# Mutating a minibinder against an HNH endonuclease

The target is an HNH endonuclease from Peptostreptococcaceae, or possibly one domain of it: MPKVICKKIGCKKLIEKGINNGYCEEHKEFGQKLKKEAESYRLSNYNSYRRNSKETKFYNSKAWKDPKYGAKIAALTRDNYMCQHCLAKGIINHTNLEVHHIVPLKHDYSLGLELSNLVTLCRSCHKIADDKFKKYKIK

The starting binder has 73 residues: SLMKRVILQQLEGIKSLNPKLAPLIKFLRDAELTNKDFPRLGRLLQKANQSRGERKKRIAQQIVDRIEEIERR

Predicted complex (target, then binder):
Amino acid sequence: MPKVICKKIGCKKLIEKGINNGYCEEHKEFGQKLKKEAESYRLSNYNSYRRNSKETKFYNSKAWKDPKYGAKIAALTRDNYMCQHCLAKGIINHTNLEVHHIVPLKHDYSLGLELSNLVTLCRSCHKIADDKFKKYKIK
Amino acid sequence: SLMKRVILQQLEGIKSLNPKLAPLIKFLRDAELTNKDFPRLGRLLQKANQSRGERKKRIAQQIVDRIEEIERR
Repeated sequence: MPKVICKKIGCKKLIEKGINNGYCEEHKEFGQKLKKEAESYRLSNYNSYRRNSKETKFYNSKAWKDPKYGAKIAALTRDNYMCQHCLAKGIINHTNLEVHHIVPLKHDYSLGLELSNLVTLCRSCHKIADDKFKKYKIK
Repeated sequence: SLMKRVILQQLEGIKSLNPKLAPLIKFLRDAELTNKDFPRLGRLLQKANQSRGERKKRIAQQIVDRIEEIERR
């Protein structure tokens, strides 16, 4: 029967080929831990891909993007195409407008189309609001 | 509304650029403005604030023309 050296770095033990994923009895738990970590990594990548696909579907939906009846245009029209945080400071700003989710879409998709969860912000105010949400998750 | 108040305040800040602005500001205080009026005036005011000299005076005239259109309807 062919024998191979244990895969653990620095180990010289000979084992039968195919036993314990290539690890001796002393290192088989190390090998099992690596296998579990590889599986967890693969599952995490699948979940990240799935979340990105769902978010892409939302922003491409007619309920969001329709130029007459979508939630995006409803928020912009309600906000008169002005950054609302700049307006609160007495500044008129129509530049670099985005429609911001107060509760981020990834945290609660059921609020994604709710106008009360949408506000028109310029890019810089949008980043400030995102940073504040990360710091103060419950308001 | 906050939007109308901010627009009126910014018009006061540039009224010296055109003598027609003072009476038109008084007209706007009591006027009914639509959701189309606010962004049109707002964009002109933003441009004026980013400009100086003759360009700013030309934009002030565009603002006068826009308010006079509102007055005529």

The binder's first and third helices meet a site made mostly of target loops. There the target offers nonpolar side chains at M82, I92 and the helical L87, backbone at G90, and polar residues at N80, N93, H94 and T95.

All structures and binding outcomes here are computed predictions, not measurements. Each variant mutates the parent, the best binder so far, and is compared with it.

## 1. P39->S

Binder P39, in helix 3, rests against target N80. Is serine likely to strengthen binding?

No, it probably weakens it. The variant has no reliable placement on the target. Proline's rigid ring may supply both packing and local shape that serine cannot.

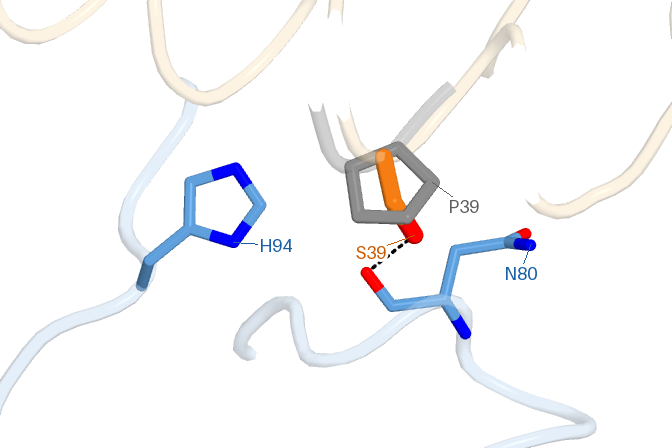
P39->S is shown with the old side chain in gray, the new one in orange, and target N80 and H94 in blue. The close-ups each come from a single predicted structure, whose polar contacts are dashed; the text follows the consensus of the predictions, so the two can differ.

## 2. M3->I + G42->W

Binder M3, in helix 1, contacts target N80, M82 and L87, while G42, in helix 3, grazes target M82, I92 and H94. Is this pair harmful or helpful?

Very harmful, by prediction, with no dependable bound arrangement. Tryptophan may not fit where glycine sits, but branched isoleucine could also contribute.

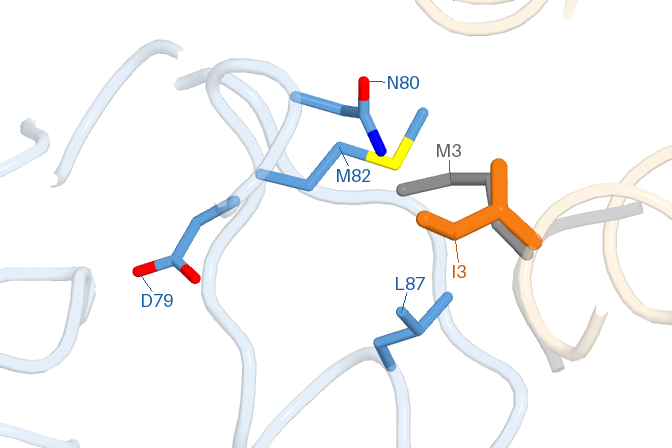
M3->I is overlaid on the parent's pose beside target D79, N80, M82 and L87.

## 3. L2->F + F38->A

Binder L2, in helix 1, touches target L87, and F38, in helix 3, touches target N80. Do these mutations strengthen or weaken the complex?

They greatly weaken the predicted complex, leaving its geometry uncertain. Crowding at position 2, lost aromatic packing at 38, or both could be responsible.

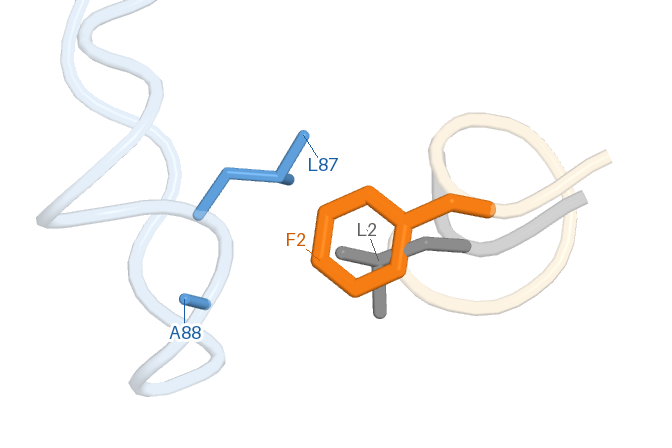
L2->F is overlaid on the parent's pose near target L87 and A88.

## 4. I7->Y

Binder I7, in helix 1, only brushes target I92. Is tyrosine likely to strengthen binding?

No, it is predicted to weaken it greatly, and no convincing complex forms. A long ring with a polar tip may be too bulky here.

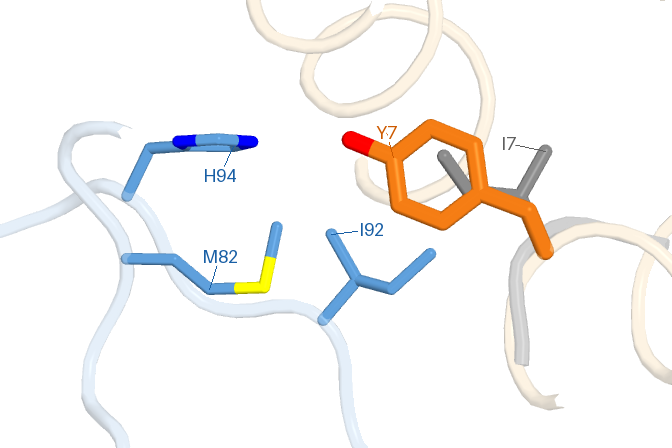
I7->Y appears with target M82, I92 and H94.

## 5. L45->I

Binder L45, in helix 3, lies against target I92. Is isoleucine harmful or helpful?

Helpful, according to the prediction, and this variant becomes the parent. I45 still meets target I92, so the contacts alone do not explain the gain. Branching nearer the backbone may improve the hydrophobic fit.

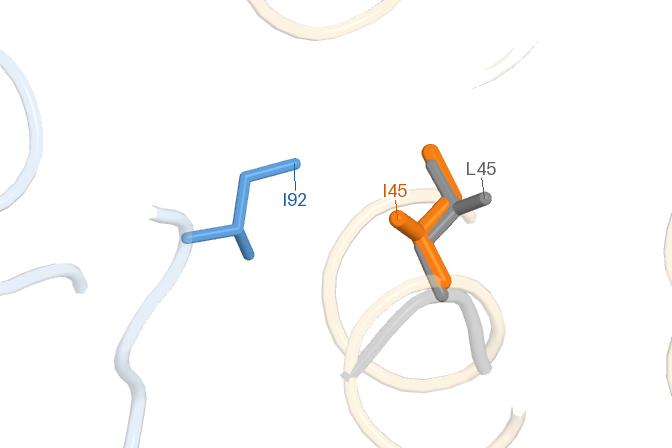
L45->I appears beside target I92.

## 6. Q10->M + R43->F

Binder Q10, in helix 1, hydrogen-bonds to the target's G90 backbone and touches target I92. Binder R43, in helix 3, meets target H94 through packing and a backbone hydrogen bond. Does the pair strengthen or weaken the complex?

It sharply weakens the modelled complex, and the binder finds no clear position. Methionine cannot donate glutamine's hydrogen bond and phenylalanine removes a charge; either may matter.

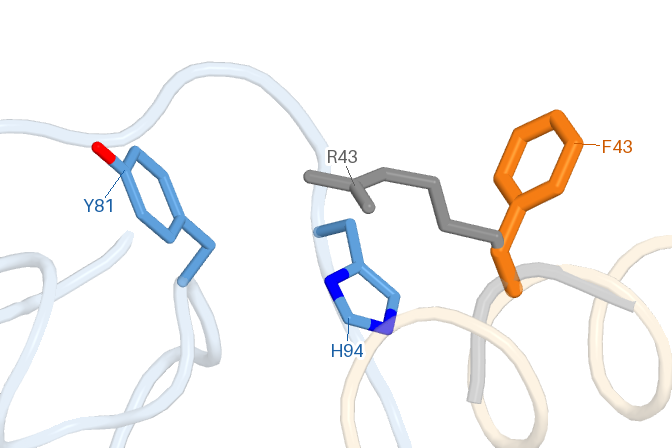
R43->F is superimposed on the parent's pose near target Y81 and H94.

## 7. Q10->I + R43->D

Binder Q10 again starts against target G90 and I92, and R43 against target H94. Are isoleucine and aspartate likely to strengthen binding?

No, predicted binding is far weaker, with no trustworthy placement. Possible causes are the lost hydrogen-bond donor at 10 and the shorter, oppositely charged side chain at 43.

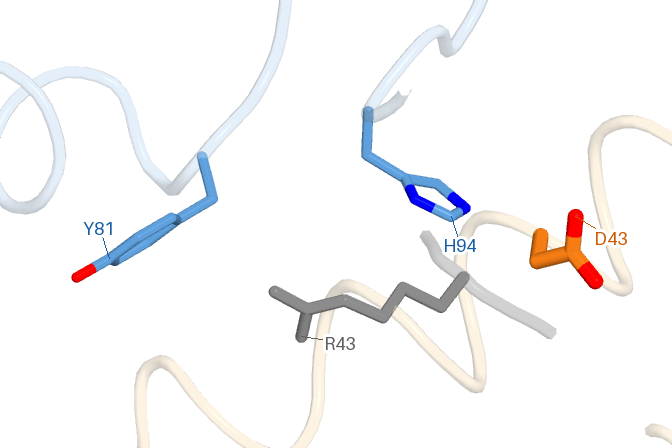
R43->D is shown with target Y81 and H94.

## 8. V6->I + Q46->L

Binder V6, in helix 1, nestles among target L87, G90 and I92. Binder Q46, in helix 3, touches target N93 and hydrogen-bonds to the target's T95 and H94 backbone. Is the pair harmful or helpful?

Very harmful, the prediction suggests, and the binding arrangement is unresolved. Leucine cannot make side-chain hydrogen bonds, and isoleucine may overfill valine's space.

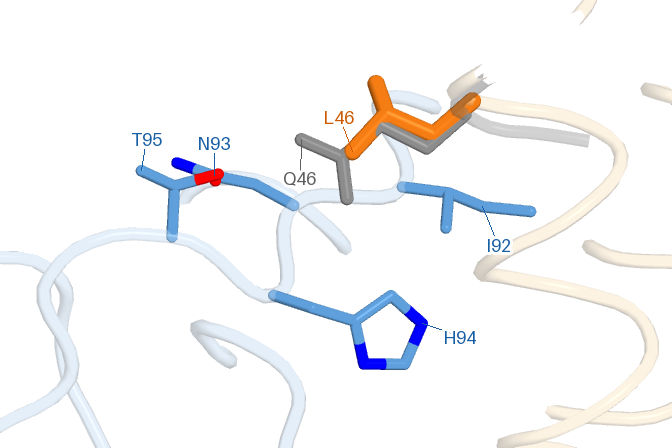
Q46->L is overlaid on the parent's pose beside target I92, N93, H94 and T95.

## 9. F38->Y + R43->I

Binder F38 contacts target N80, and R43 contacts target H94. Do these mutations strengthen or weaken the complex?

They are predicted to weaken it. Both packing contacts survive, as does the backbone hydrogen bond to target H94, so the contacts leave the decline unexplained.

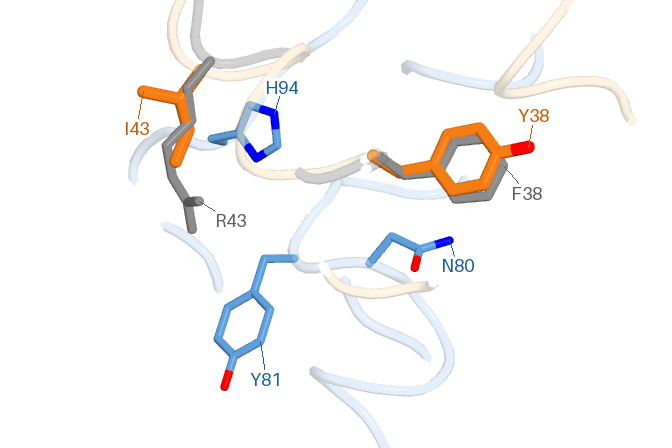
F38->Y + R43->I appears with target N80, Y81 and H94.

## 10. R43->F

Binder R43 lies along target H94 and shares a backbone hydrogen bond with it. Is phenylalanine alone likely to strengthen binding?

No, it probably weakens it. The hydrogen bond remains but the packing disappears, suggesting that flexible arginine fits against the histidine better than a rigid ring does.

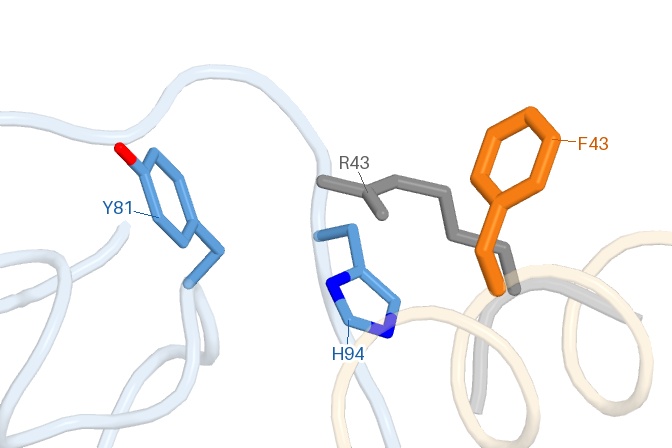
R43->F is shown beside target Y81 and H94.

## 11. Q10->L + F38->S

Binder Q10 engages target G90 and I92, while F38 leans on target N80. Is this pair harmful or helpful?

Very harmful in the prediction, which yields no reliable complex. Losing a hydrogen-bond donor and a broad ring may loosen both helices, though the effects cannot be separated.

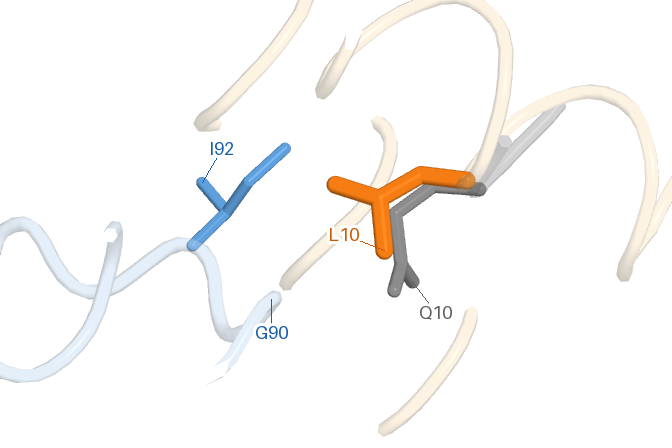
Q10->L is superimposed on the parent's pose near target G90 and I92.

## 12. M3->S + R43->K

Binder M3 touches target N80, M82 and L87, and R43 engages target H94. Does the pair strengthen or weaken the complex?

It weakens the computed complex. S3 trades methionine's packing for a hydrogen bond to target N80. K43 still touches target H94 but loses the backbone hydrogen bond, and binder P39 loses its contact with target N80. The new bond apparently cannot offset these changes.

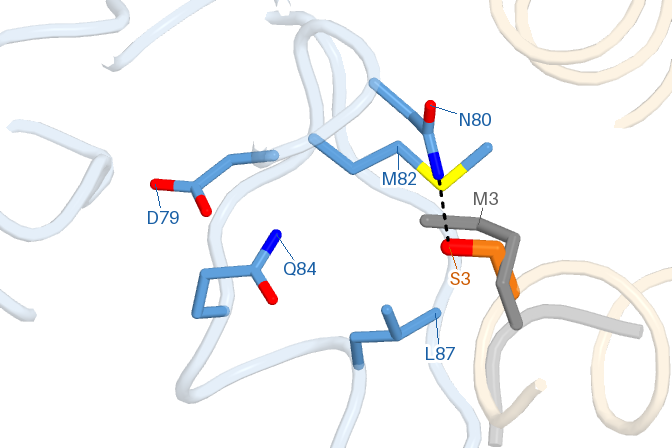
M3->S appears among target D79, N80, M82, Q84 and L87.

## 13. M3->A + Q10->H

Binder M3 contacts target N80, M82 and L87, while Q10 bonds to the target's G90 backbone and touches target I92. Is the pair likely to strengthen binding?

Yes, the predicted gain is large, and both mutations join I45 in the parent. A3 only grazes methionine's former partners, H10 keeps both of glutamine's interactions, and binder loop residue N35 now meets target T77. Alanine may let the binder settle differently, while histidine may hold the hydrogen bond more rigidly. Neither can be credited alone.

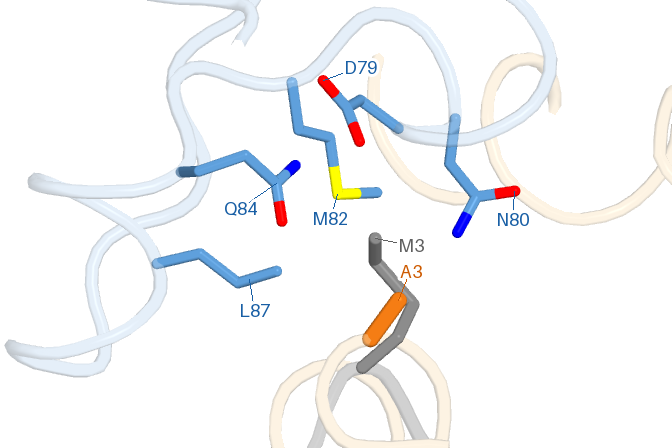
M3->A appears among target D79, N80, M82, Q84 and L87.

## 14. F38->W

Binder F38 rests on target N80. Is tryptophan harmful or helpful?

Harmful, by prediction. W38 retains the contact, so the cause is unclear; the larger double ring may fit less comfortably.

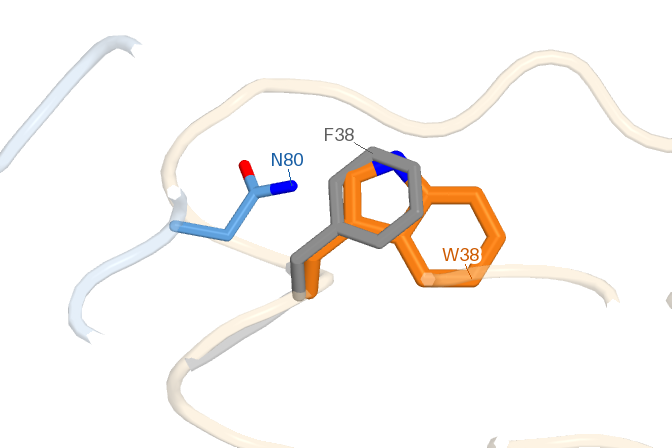
F38->W is shown beside target N80.

## 15. H10->Y

Binder H10 hydrogen-bonds to the target's G90 backbone and lies against target I92. Does tyrosine strengthen or weaken the complex?

It is expected to weaken it. Y10 makes no consistent target contact, and binder P39 loses its packing against target N80. Tyrosine's hydroxyl probably reaches too far to reproduce histidine's bond.

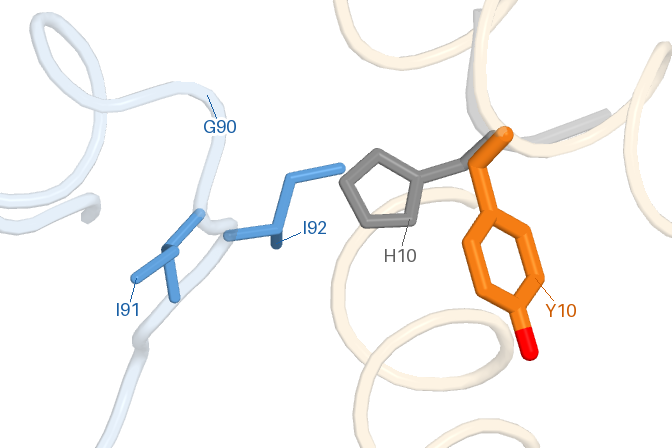
H10->Y appears with target G90, I91 and I92.

## 16. I7->Y + F38->Y

In this parent, binder I7 touches target M82, and F38 touches target N80. Are two tyrosines likely to strengthen binding?

No, predicted binding falls steeply. Y7 contacts target M82 and I92, and Y38 stays on target N80. Binder Q46 gains contact with target I92 but loses its hydrogen bond to target T95. Bulk at 7 may shift the interface, consistent with variant 4.

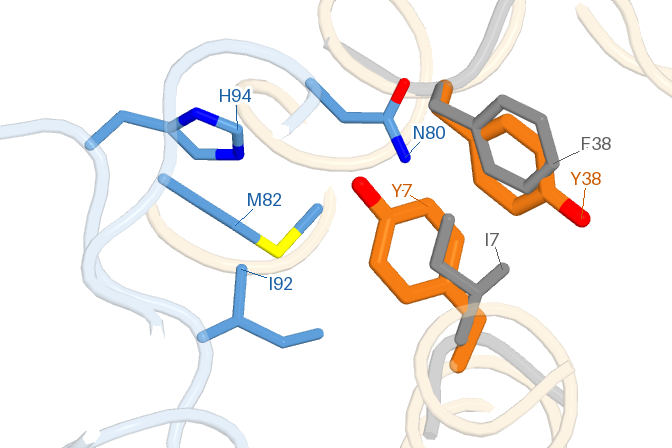
I7->Y + F38->Y appears with target N80, M82, I92 and H94.

## 17. F38->Y

Binder F38 sits against target N80. Is tyrosine alone harmful or helpful?

Neither, apparently: predicted binding is about the same, and the parent keeps F38. Y38 still meets target N80, while binder P39 switches from target N80 to Y81. The hydroxyl seems tolerated, pointing to Y7 as the main liability in variant 16.

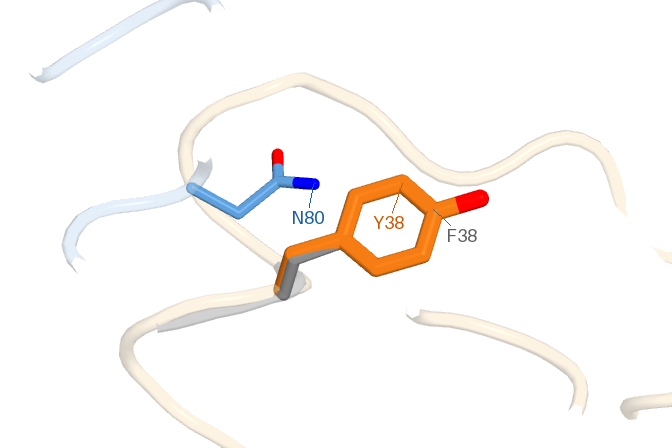
F38->Y is shown beside target N80.

## 18. A3->K + F38->N

Binder A3 lightly brushes target N80, M82 and L87, and F38 contacts target N80. Do these mutations strengthen or weaken the complex?

They greatly weaken the predicted complex, leaving no dependable placement. Lysine may crowd a charge against a partly nonpolar patch, and asparagine may be too small to replace the ring.

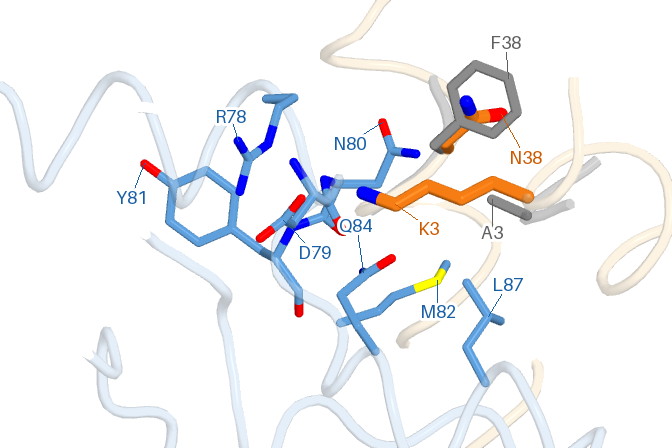
A3->K + F38->N is overlaid on the parent's pose near target residues including N80, M82 and L87.

## 19. V6->R + Q46->E

Binder V6 contacts target L87, G90 and I92. Binder Q46 touches target H94 and hydrogen-bonds to its backbone and to target T95. Is the pair likely to strengthen binding?

No, it is predicted to weaken it greatly, with no clear bound arrangement. Arginine probably suits valine's nonpolar niche poorly, and glutamate lacks glutamine's hydrogen-bond donor; either could account for the loss.

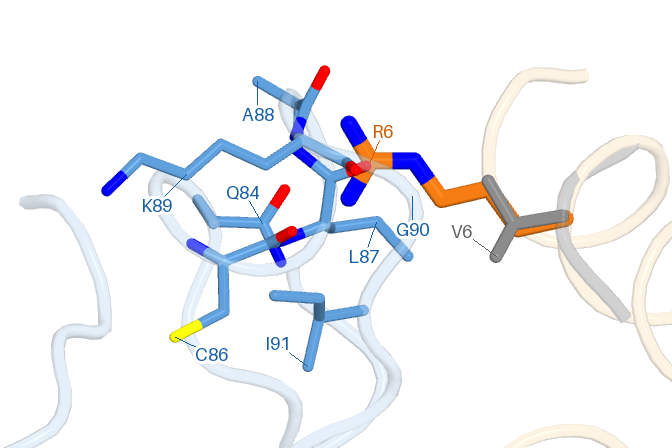
V6->R is overlaid on the parent's pose near target residues including L87, K89 and G90.

## What the target wants from a binder

The best design is variant 13, carrying M3->A + Q10->H + L45->I, and it is predicted to bind far better than the starting design.

Its sequence is: SLAKRVILQHLEGIKSLNPKLAPLIKFLRDAELTNKDFPRLGRLIQKANQSRGERKKRIAQQIVDRIEEIERR

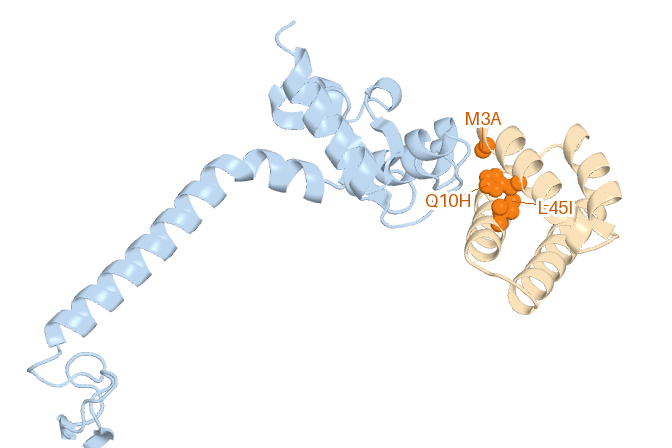
The whole final complex shows the target in pale blue and the binder in pale orange, with the side chains from M3->A + Q10->H + L45->I as orange spheres.

In this confidently modelled interface, aliphatic side chains cover the target's nonpolar patch. Binder L2 and V6 meet target L87, binder I7 meets target M82, and binder V6 and I45 meet target I92. The predictions favor isoleucine over leucine at 45.

Around that patch, they favor well-placed hydrogen bonds: binder H10 to the target's G90 backbone, and binder Q46 to the target's H94 backbone and T95. Histidine at 10 is favored together with a small alanine at 3. Arginine remains the preferred residue at 43, against target H94. Beside target N80, the predictions favor proline at 39 and a single aromatic ring at 38, while binder N35 adds a contact with target T77.

As single mutations, the predictions disfavor tyrosine at 7 or 10, tryptophan at 38, serine at 39 and phenylalanine at 43. They also disfavor variants with nonpolar replacements at 10 or 46, small residues at 38, added bulk at 2, 6 or 42, or new charges at 3, 6 or 46. That evidence comes from paired mutations, so each position's share remains uncertain.